A glutamate on a helix of the target, a DUF1127 domain-containing protein from Paracoccaceae, lay directly against the CDR3 loop of the starting nanobody, meeting both polar and hydrophobic side chains. The rest of the site mixed aspartates and arginines with leucines and smaller residues.

Target sequence: MAYVIHNTSAGGEGFVARMRDRWSRYKTYRRTYAELSNLSSRDLADLGISRNMISRLAREAADGK

Starting nanobody: QVQLQESGGGLVQAGGSLRLSCAASGRPFRLKAMGWFRQAPGKEREFVAAVSRSDGSTYYADSVKGRFTISRDNAKNTVFLQMNSLKPEDTAVYYCAGSLLSFLLEPLLYLAYWGKGTQVTVSS

Here is the predicted structure of the unmutated complex.
């Protein structure tokens, strides 16, 4: 399951919109971290990733660019 | 390692239909998500559709909902994009993508496997 994700600030909603955005980014971070951590060493090598990069990659996924 | 090969592109009149195919080879059983992106000249690559291996869930860009259908043949590791009611703005190179993750996220798309692309041209 995947698609391009962008966070949106809802101008008139304030606090609720910001908490919804933070929850969405948190879920993306947690899911990305978990899935990268579950890759085999062969898969990680094929992608050019070491395990110490996983936290940073998960943050990139969650925060965007 | 995974290799992806698109086929089915071509020239079609507006209102017509095309079906794209993407065949995966190498170790395609490792892919958890597959999908389609497209890029028109002078524009950024954009998401079109994706399907998850785990639960079969499908996702579509708003611009193609109701007109395009993504489907998957698990036995052959092939993904299809049925494109109906085509418009000139659908003209683009269409790329197949596959991921070892269950999603295709913009910041991590450089980690996905990509096909070479197939041209779709929709004339007025």

All structures here were computed rather than measured, so every effect on binding should be read as a prediction. Residues are numbered sequentially along each chain, not by an antibody scheme.

That glutamate, Glu35, touched the binder's Leu101, Ser102 and Phe103. Elsewhere in CDR3, Leu100 rested on the target's Asp43 and Leu47, Pro107 and Leu108 lay against its Ala61, and Tyr113 hydrogen-bonded to its Asp46. From CDR1, Arg27 and Arg30 formed salt bridges with the target's Asp43. Each design was made from the best design so far, initially this nanobody, and compared with it.

## Design 1: L100E and L104F

Both swaps lay in CDR3, where Leu100 packed against the target's Asp43 and Leu47 and Leu104 had no lasting contact. Predicted affinity fell sharply. Glu100 still reached Leu47 but put a negative charge beside Asp43, while Phe104 grazed the target's N-terminus. The binder's Tyr113 lost its hydrogen bond to Asp46, and its Tyr59 gained one to the backbone of target Met1. Charge repulsion was a likely cause, though the paired swaps could not be separated here.

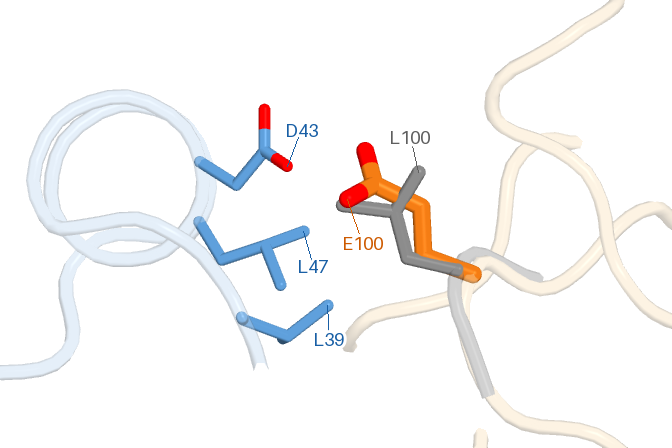
L100E, with the old side chain in gray, the new one in orange, and the target's Leu39, Asp43 and Leu47 in blue. Only one of the repeated predictions is pictured each time, with dashes for its possible hydrogen bonds; the discussion ignores those that don't recur across predictions.

## Design 2: L104T

This swap put a small polar threonine in place of Leu104, which had no regular partner on the target. Predicted affinity fell. Thr104 found no partner either, but the binder's Ser102 lost its hydrogen bond to target Arg31, and Phe103 came off target Thr32. A large hydrophobic residue at 104 may have helped shape the neighboring stretch of loop.

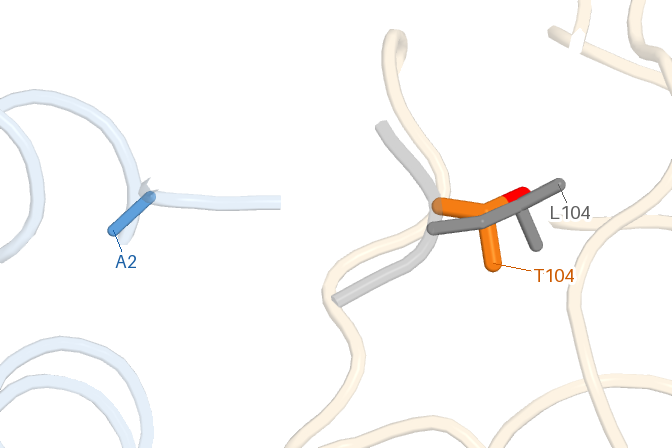
L104T, shown with the target's Ala2.

## Design 3: L100V and L104R

Valine replaced Leu100, which lay on the target's Asp43 and Leu47, and arginine replaced the unengaged Leu104. The result was a steep fall in predicted affinity. The nanobody could no longer be placed reliably on the target. Shorter reach at 100, a charge at 104, or both could have been responsible.

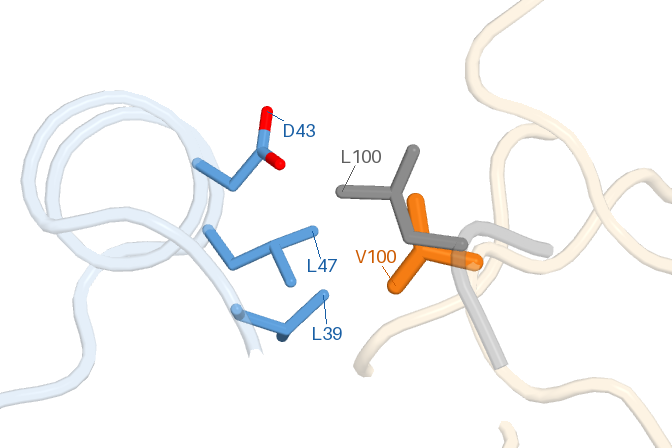
L100V beside the target's Leu39, Asp43 and Leu47.

## Design 4: L101P and F103L

Before these CDR3 swaps, Leu101 packed against the target's Glu35 and Leu36, and Phe103 against its Arg31, Thr32 and Glu35. Predicted affinity fell a long way, and no dependable binding mode emerged. Proline restricts the backbone and lacks an amide hydrogen, so it may have distorted the loop, although its effect was not isolated.

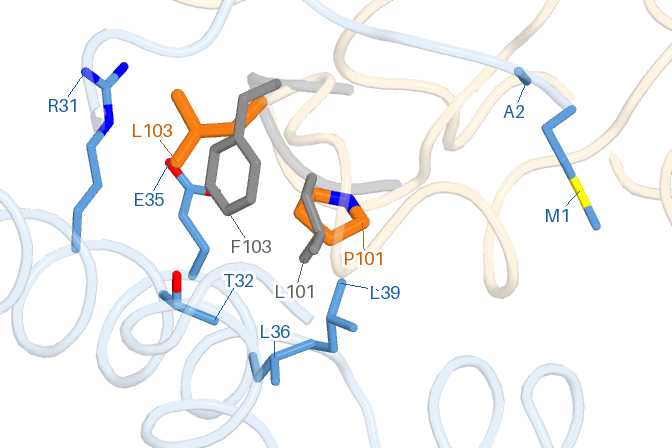
L101P and F103L, with target residues including Arg31, Thr32, Glu35 and Leu36.

## Design 5: L101S

Here Leu101 alone changed, trading the side chain that rested on the target's Glu35 and Leu36 for serine. A large fall in predicted affinity followed, and the modeled complex became uncertain. Serine was probably too small and polar to cover this part of the helix.

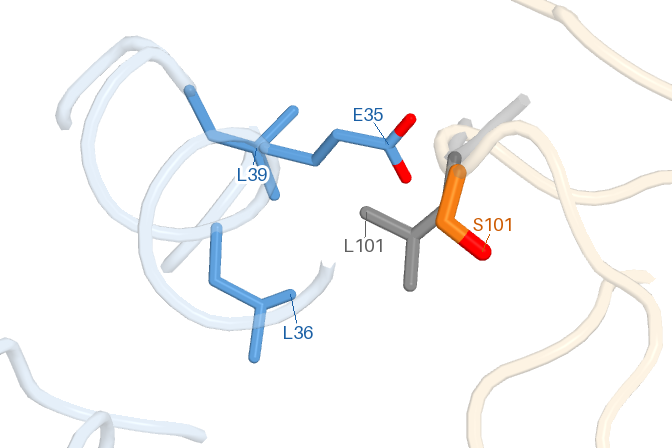
L101S next to the target's Glu35, Leu36 and Leu39.

## Design 6: A33L and S99Y

Ala33 in CDR1 and Ser99 in CDR3, neither in regular contact with the target, were both enlarged. Predicted affinity fell. The new side chains made no lasting contacts, yet the nanobody shifted on the target. Extra bulk at one or both positions may have crowded the bases of the loops.

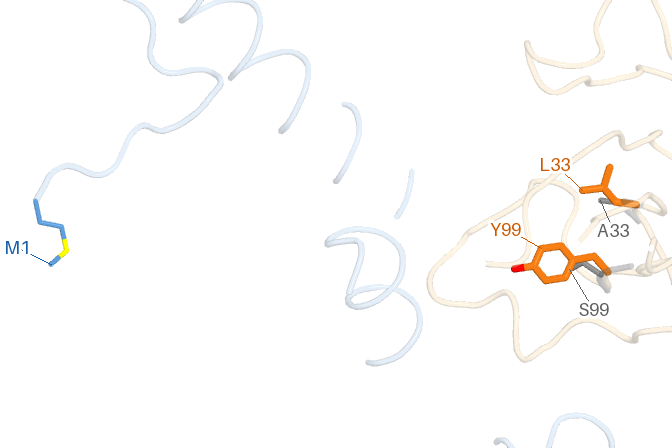
A33L and S99Y, shown with the target's Met1.

## Design 7: L101N and F103N

Asparagine replaced both Leu101, which touched the target's Glu35 and Leu36, and Phe103, which touched its Arg31, Thr32 and Glu35. Predicted affinity fell heavily, leaving no trustworthy pose to inspect. Since a polar residue at 101 had been enough to do this in Design 5, L101N could explain the result, and the effect of F103N could not be read from it.

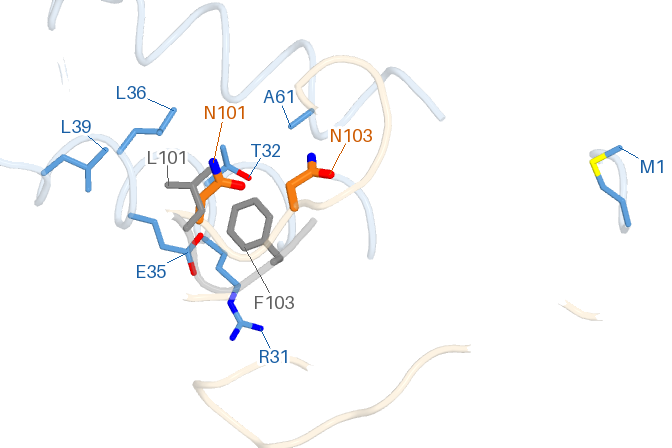
L101N and F103N, with target residues including Arg31, Thr32, Glu35 and Leu36.

## Design 8: R27T and Y110F

Arg27 in CDR1 formed a salt bridge with the target's Asp43 and lay against its Arg42, despite their like charges. Tyr110 in CDR3 only brushed the target's Leu57 and Glu60. With both swapped, predicted affinity fell.

Thr27 made no lasting contact, whereas Phe110 settled against Leu57. The binder's Arg30 gained a salt bridge to target Asp46, and its Phe47 and Tyr59 picked up packing near the target's N-terminus. Losing Arg27 may have outweighed these gains, though neither swap was tested alone.

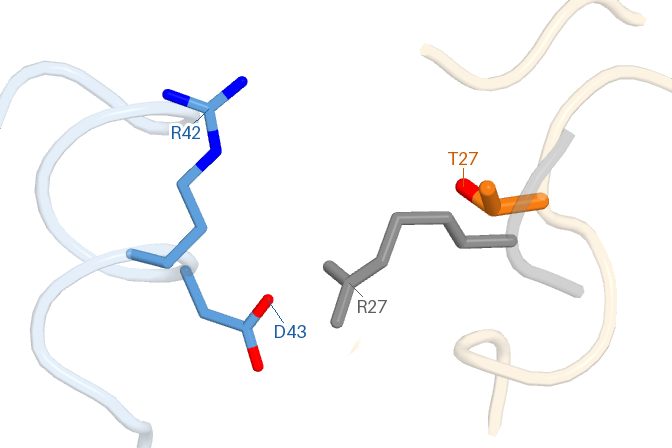
R27T beside the target's Arg42 and Asp43.

## Design 9: L105D

Leu105 in CDR3, which skimmed the target's Thr28, Thr32 and Ala61, became aspartate. Predicted affinity held about level, and the swap was not kept. Asp105 formed a salt bridge with target Lys65, while the binder's Phe103 lost its packing against Arg31. The new ion pair may have only just repaid that loss and the cost of drawing charges out of water.

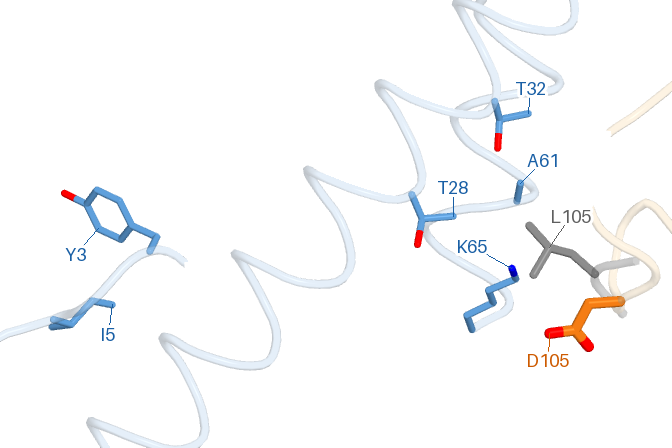
L105D, with target residues including Thr28, Thr32, Ala61 and Lys65.

## Design 10: Y59V

In CDR2, valine replaced Tyr59, which had no persistent contact with the target. There was little change in predicted affinity, so tyrosine stayed. Val59 packed against the target's Val4, but this contact lay outside the main helical site and apparently added little.

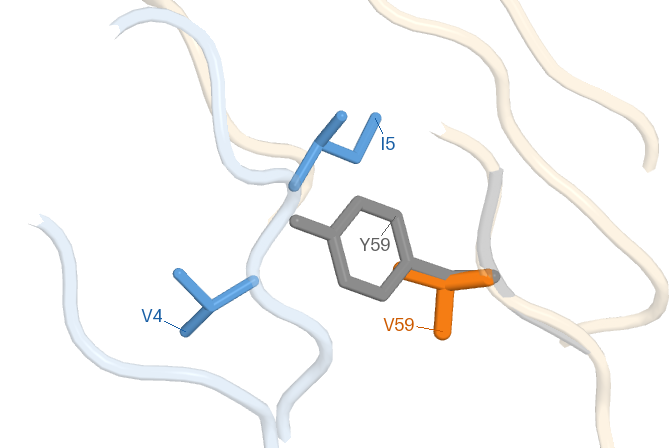
Y59V near the target's Val4 and Ile5, with the old binder laid onto the new pose.

## Design 11: L111P

Proline took the place of Leu111, a CDR3 residue in light contact with the target's Leu47 and Ile49. Predicted affinity fell sharply, and the nanobody had no well-defined position on the target. Such faint contacts seemed unlikely to account for so much, which suggested that proline had disturbed the loop's backbone.

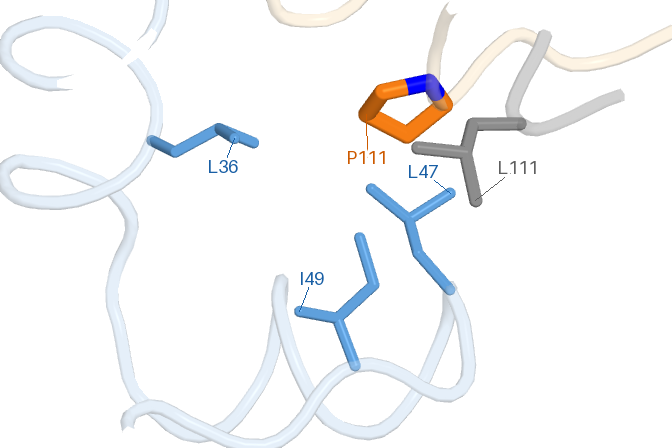
L111P near the target's Leu36, Leu47 and Ile49.

## Design 12: L101M

Leu101, seated on the target's Glu35 and Leu36, was swapped for methionine. Predicted affinity was essentially unchanged, and the starting nanobody remained the best design so far. Met101 packed against the same residues. Set beside the serine result, this suggested that the position needed a sizable hydrophobic side chain, though not necessarily leucine.

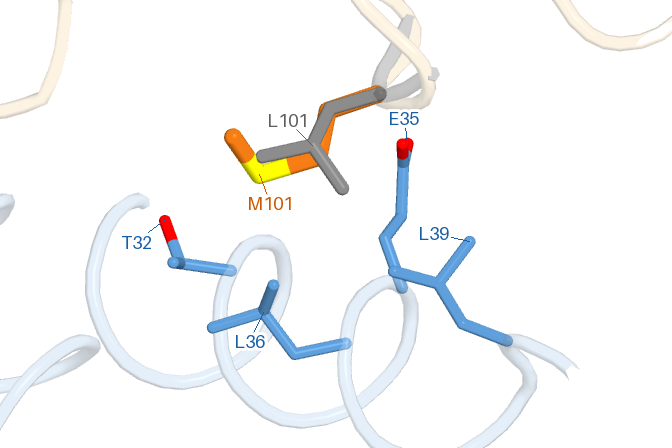
L101M with the target's Thr32, Glu35, Leu36 and Leu39.

## Design 13: K32R and F103N

Lys32 in CDR1 scarcely reached the target's Glu35, while Phe103 in CDR3 lay across its Arg31, Thr32 and Glu35. With arginine and asparagine in their places, predicted affinity rose. This became the best design so far, and both swaps were carried forward.

Arg32 formed a salt bridge with Glu35, Asn103 made no lasting contact, and the binder's Gln1 gained a backbone hydrogen bond to target Asp46. Arginine's longer reach and broad guanidinium group plausibly suited the carboxylate better than lysine did, although this design could not divide the credit. The aromatic ring at 103 was dispensable, at least alongside Arg32.

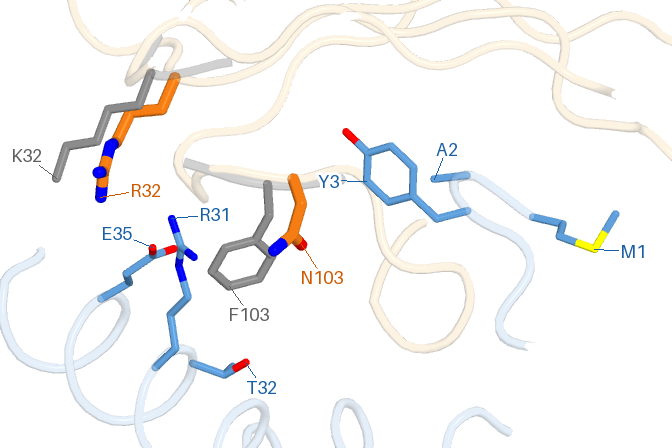
K32R and F103N, with target residues including Arg31, Thr32 and Glu35.

## Design 14: S102F

Phenylalanine replaced Ser102 in CDR3, which hydrogen-bonded to the target's Arg31 and Glu35 and also made a backbone hydrogen bond to Glu35. Predicted affinity fell far below that of the best design so far, and no reliable complex was modeled. The ring could not replace the hydroxyl's bonds and was probably too large for the space.

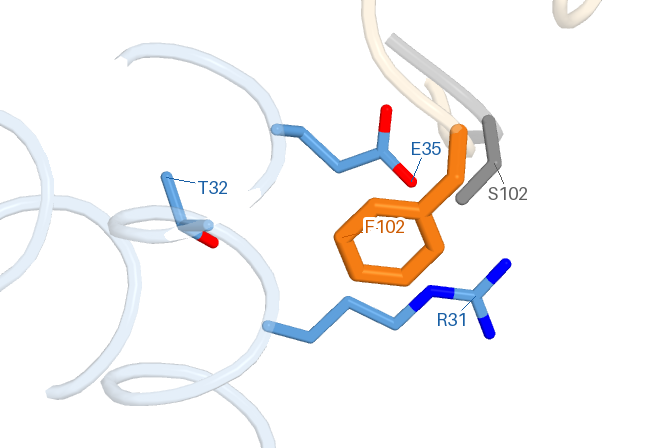
S102F beside the target's Arg31, Thr32 and Glu35.

## Design 15: Y113W

Tyr113, at the end of CDR3, hydrogen-bonded to the target's Asp46 and rested on its Leu47. Swapping it for tryptophan brought a large fall in predicted affinity. Trp113 kept the packing against Leu47 but not the hydrogen bond. The binder's Gln1 also lost its hold on Asp46, and its Arg27 lost the salt bridge to Asp43. A larger ring without the hydroxyl seemed to unsettle this whole acidic patch.

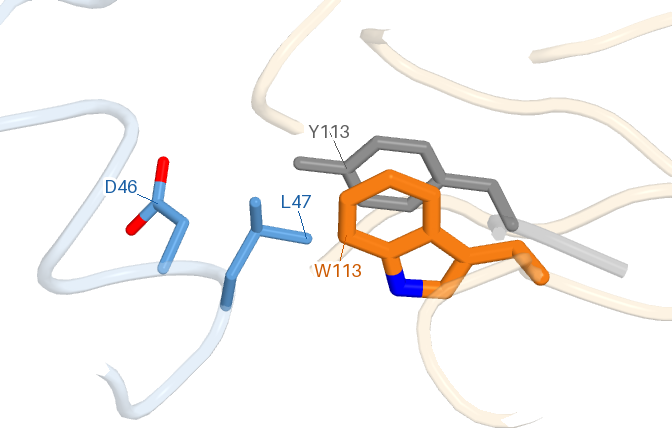
Y113W with the target's Asp46 and Leu47.

## Design 16: L104F

Leu104, still without a steady partner on the target, became phenylalanine, this time as the only swap. Predicted affinity rose, and L104F joined K32R and F103N in the best design so far.

The contacts did not explain the gain: Phe104 made no persistent contact, and a hydrogen bond from the binder's Tyr110 to target Glu60 was lost. An effect of hydrophobic bulk on loop shape would fit both this result and the threonine one. In hindsight, L100E looked the likelier culprit in Design 1, although the surrounding sequence differed.

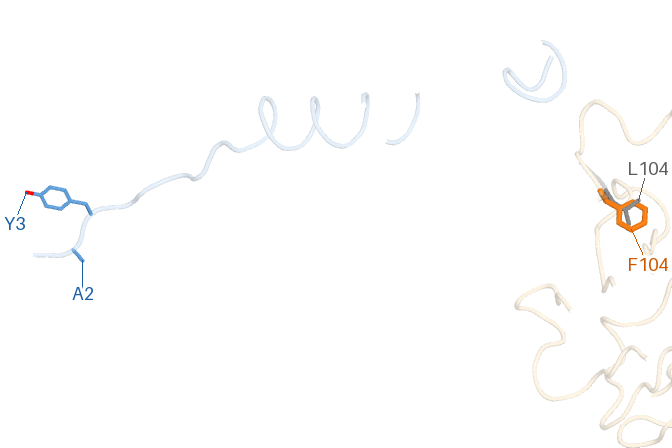
L104F, shown with the target's Ala2 and Tyr3.

## Design 17: Y113H

Histidine replaced Tyr113, which hydrogen-bonded to the target's Asp46 and packed against both Asp46 and Leu47. Predicted affinity fell steeply. His113 merely grazed Leu47. The binder's Leu111 gained packing there, but its Gln1 came off Asp46 and its Ser102 lost the bond to target Arg31. Histidine was probably too short to stand in for tyrosine, and, as with tryptophan, a ring alone did not suffice.

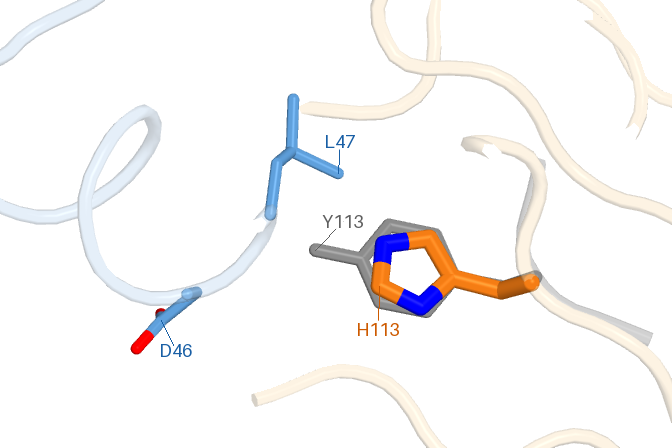
Y113H beside the target's Asp46 and Leu47.

## Design 18: R32I

The binder's Arg32, salt-bridged to the target's Glu35, was exchanged for isoleucine. Predicted affinity fell. Ile32 had no lasting contact, and the binder's Arg27 stopped packing against target Arg42. This single swap supported the inference that the salt bridge was useful, without showing whether F103N had also helped in Design 13.

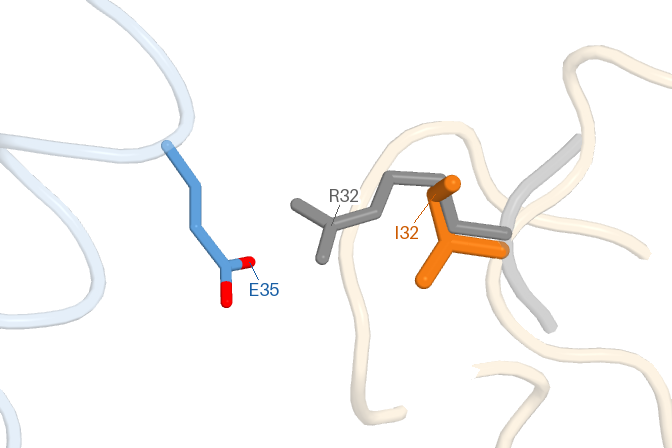
R32I near the target's Glu35.

## Design 19: R27E and Y113D

Acidic residues replaced Arg27, which touched the target's Arg42 and paired with its Asp43, and Tyr113, which engaged its Asp46 and Leu47. The fall in predicted affinity was large, and the binding mode could not be established. Both swaps removed a partner of a target aspartate and offered a like charge instead, so repulsion probably compounded the lost contacts.

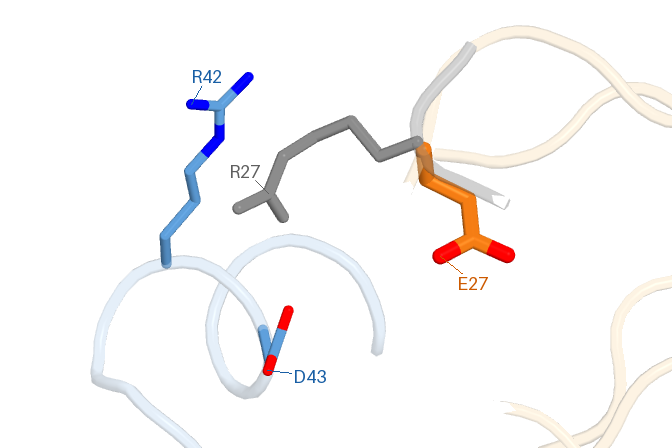
R27E near the target's Arg42 and Asp43, with the variant laid onto the earlier design's pose.

## The resulting nanobody

Design 16 was the best overall, carrying K32R, F103N and L104F. Its predicted affinity was far above that of the starting nanobody, and its interface was modeled with moderate confidence.

Final sequence: QVQLQESGGGLVQAGGSLRLSCAASGRPFRLRAMGWFRQAPGKEREFVAAVSRSDGSTYYADSVKGRFTISRDNAKNTVFLQMNSLKPEDTAVYYCAGSLLSNFLEPLLYLAYWGKGTQVTVSS

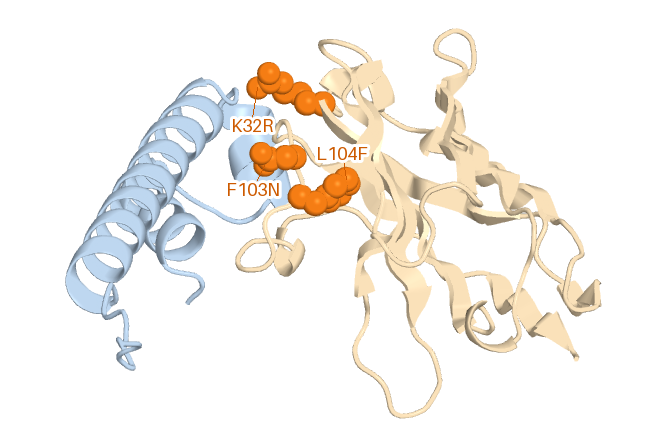
The whole final complex, with the target in pale blue, the binder in pale orange, and the side chains from K32R, F103N and L104F as orange spheres.

## What the target wanted

The predictions favored positive charge in CDR1 facing the target's acidic residues: Arg32 for Glu35, and Arg27 and Arg30 for Asp43. In CDR3 they favored leucine at 100 against the target's Leu39, Asp43 and Leu47, and leucine or methionine at 101 against its Glu35 and Leu36. Position 102 suited a small hydrogen-bonding serine for the target's Arg31 and Glu35, and position 113 suited tyrosine, which could bond to Asp46 while covering Leu47. The binder's Pro107 and Leu108 packed around target Ala61, though they, like Gln1 and Arg30, were never varied. Away from direct contact, phenylalanine was preferred at 104, and asparagine was accepted at 103 alongside Arg32.

The predictions argued against acidic side chains facing the target's Asp43 and Asp46, small polar residues at binder position 101, bulk at 102, and tryptophan or histidine at 113. Designs that added proline at 101 or 111, or enlarged 33 and 99 together, also fared poorly. New peripheral contacts brought little predicted benefit, so the favored binder kept its hydrophobic CDR3 contacts and hydrogen bonds intact and met the target's carboxylates with arginines.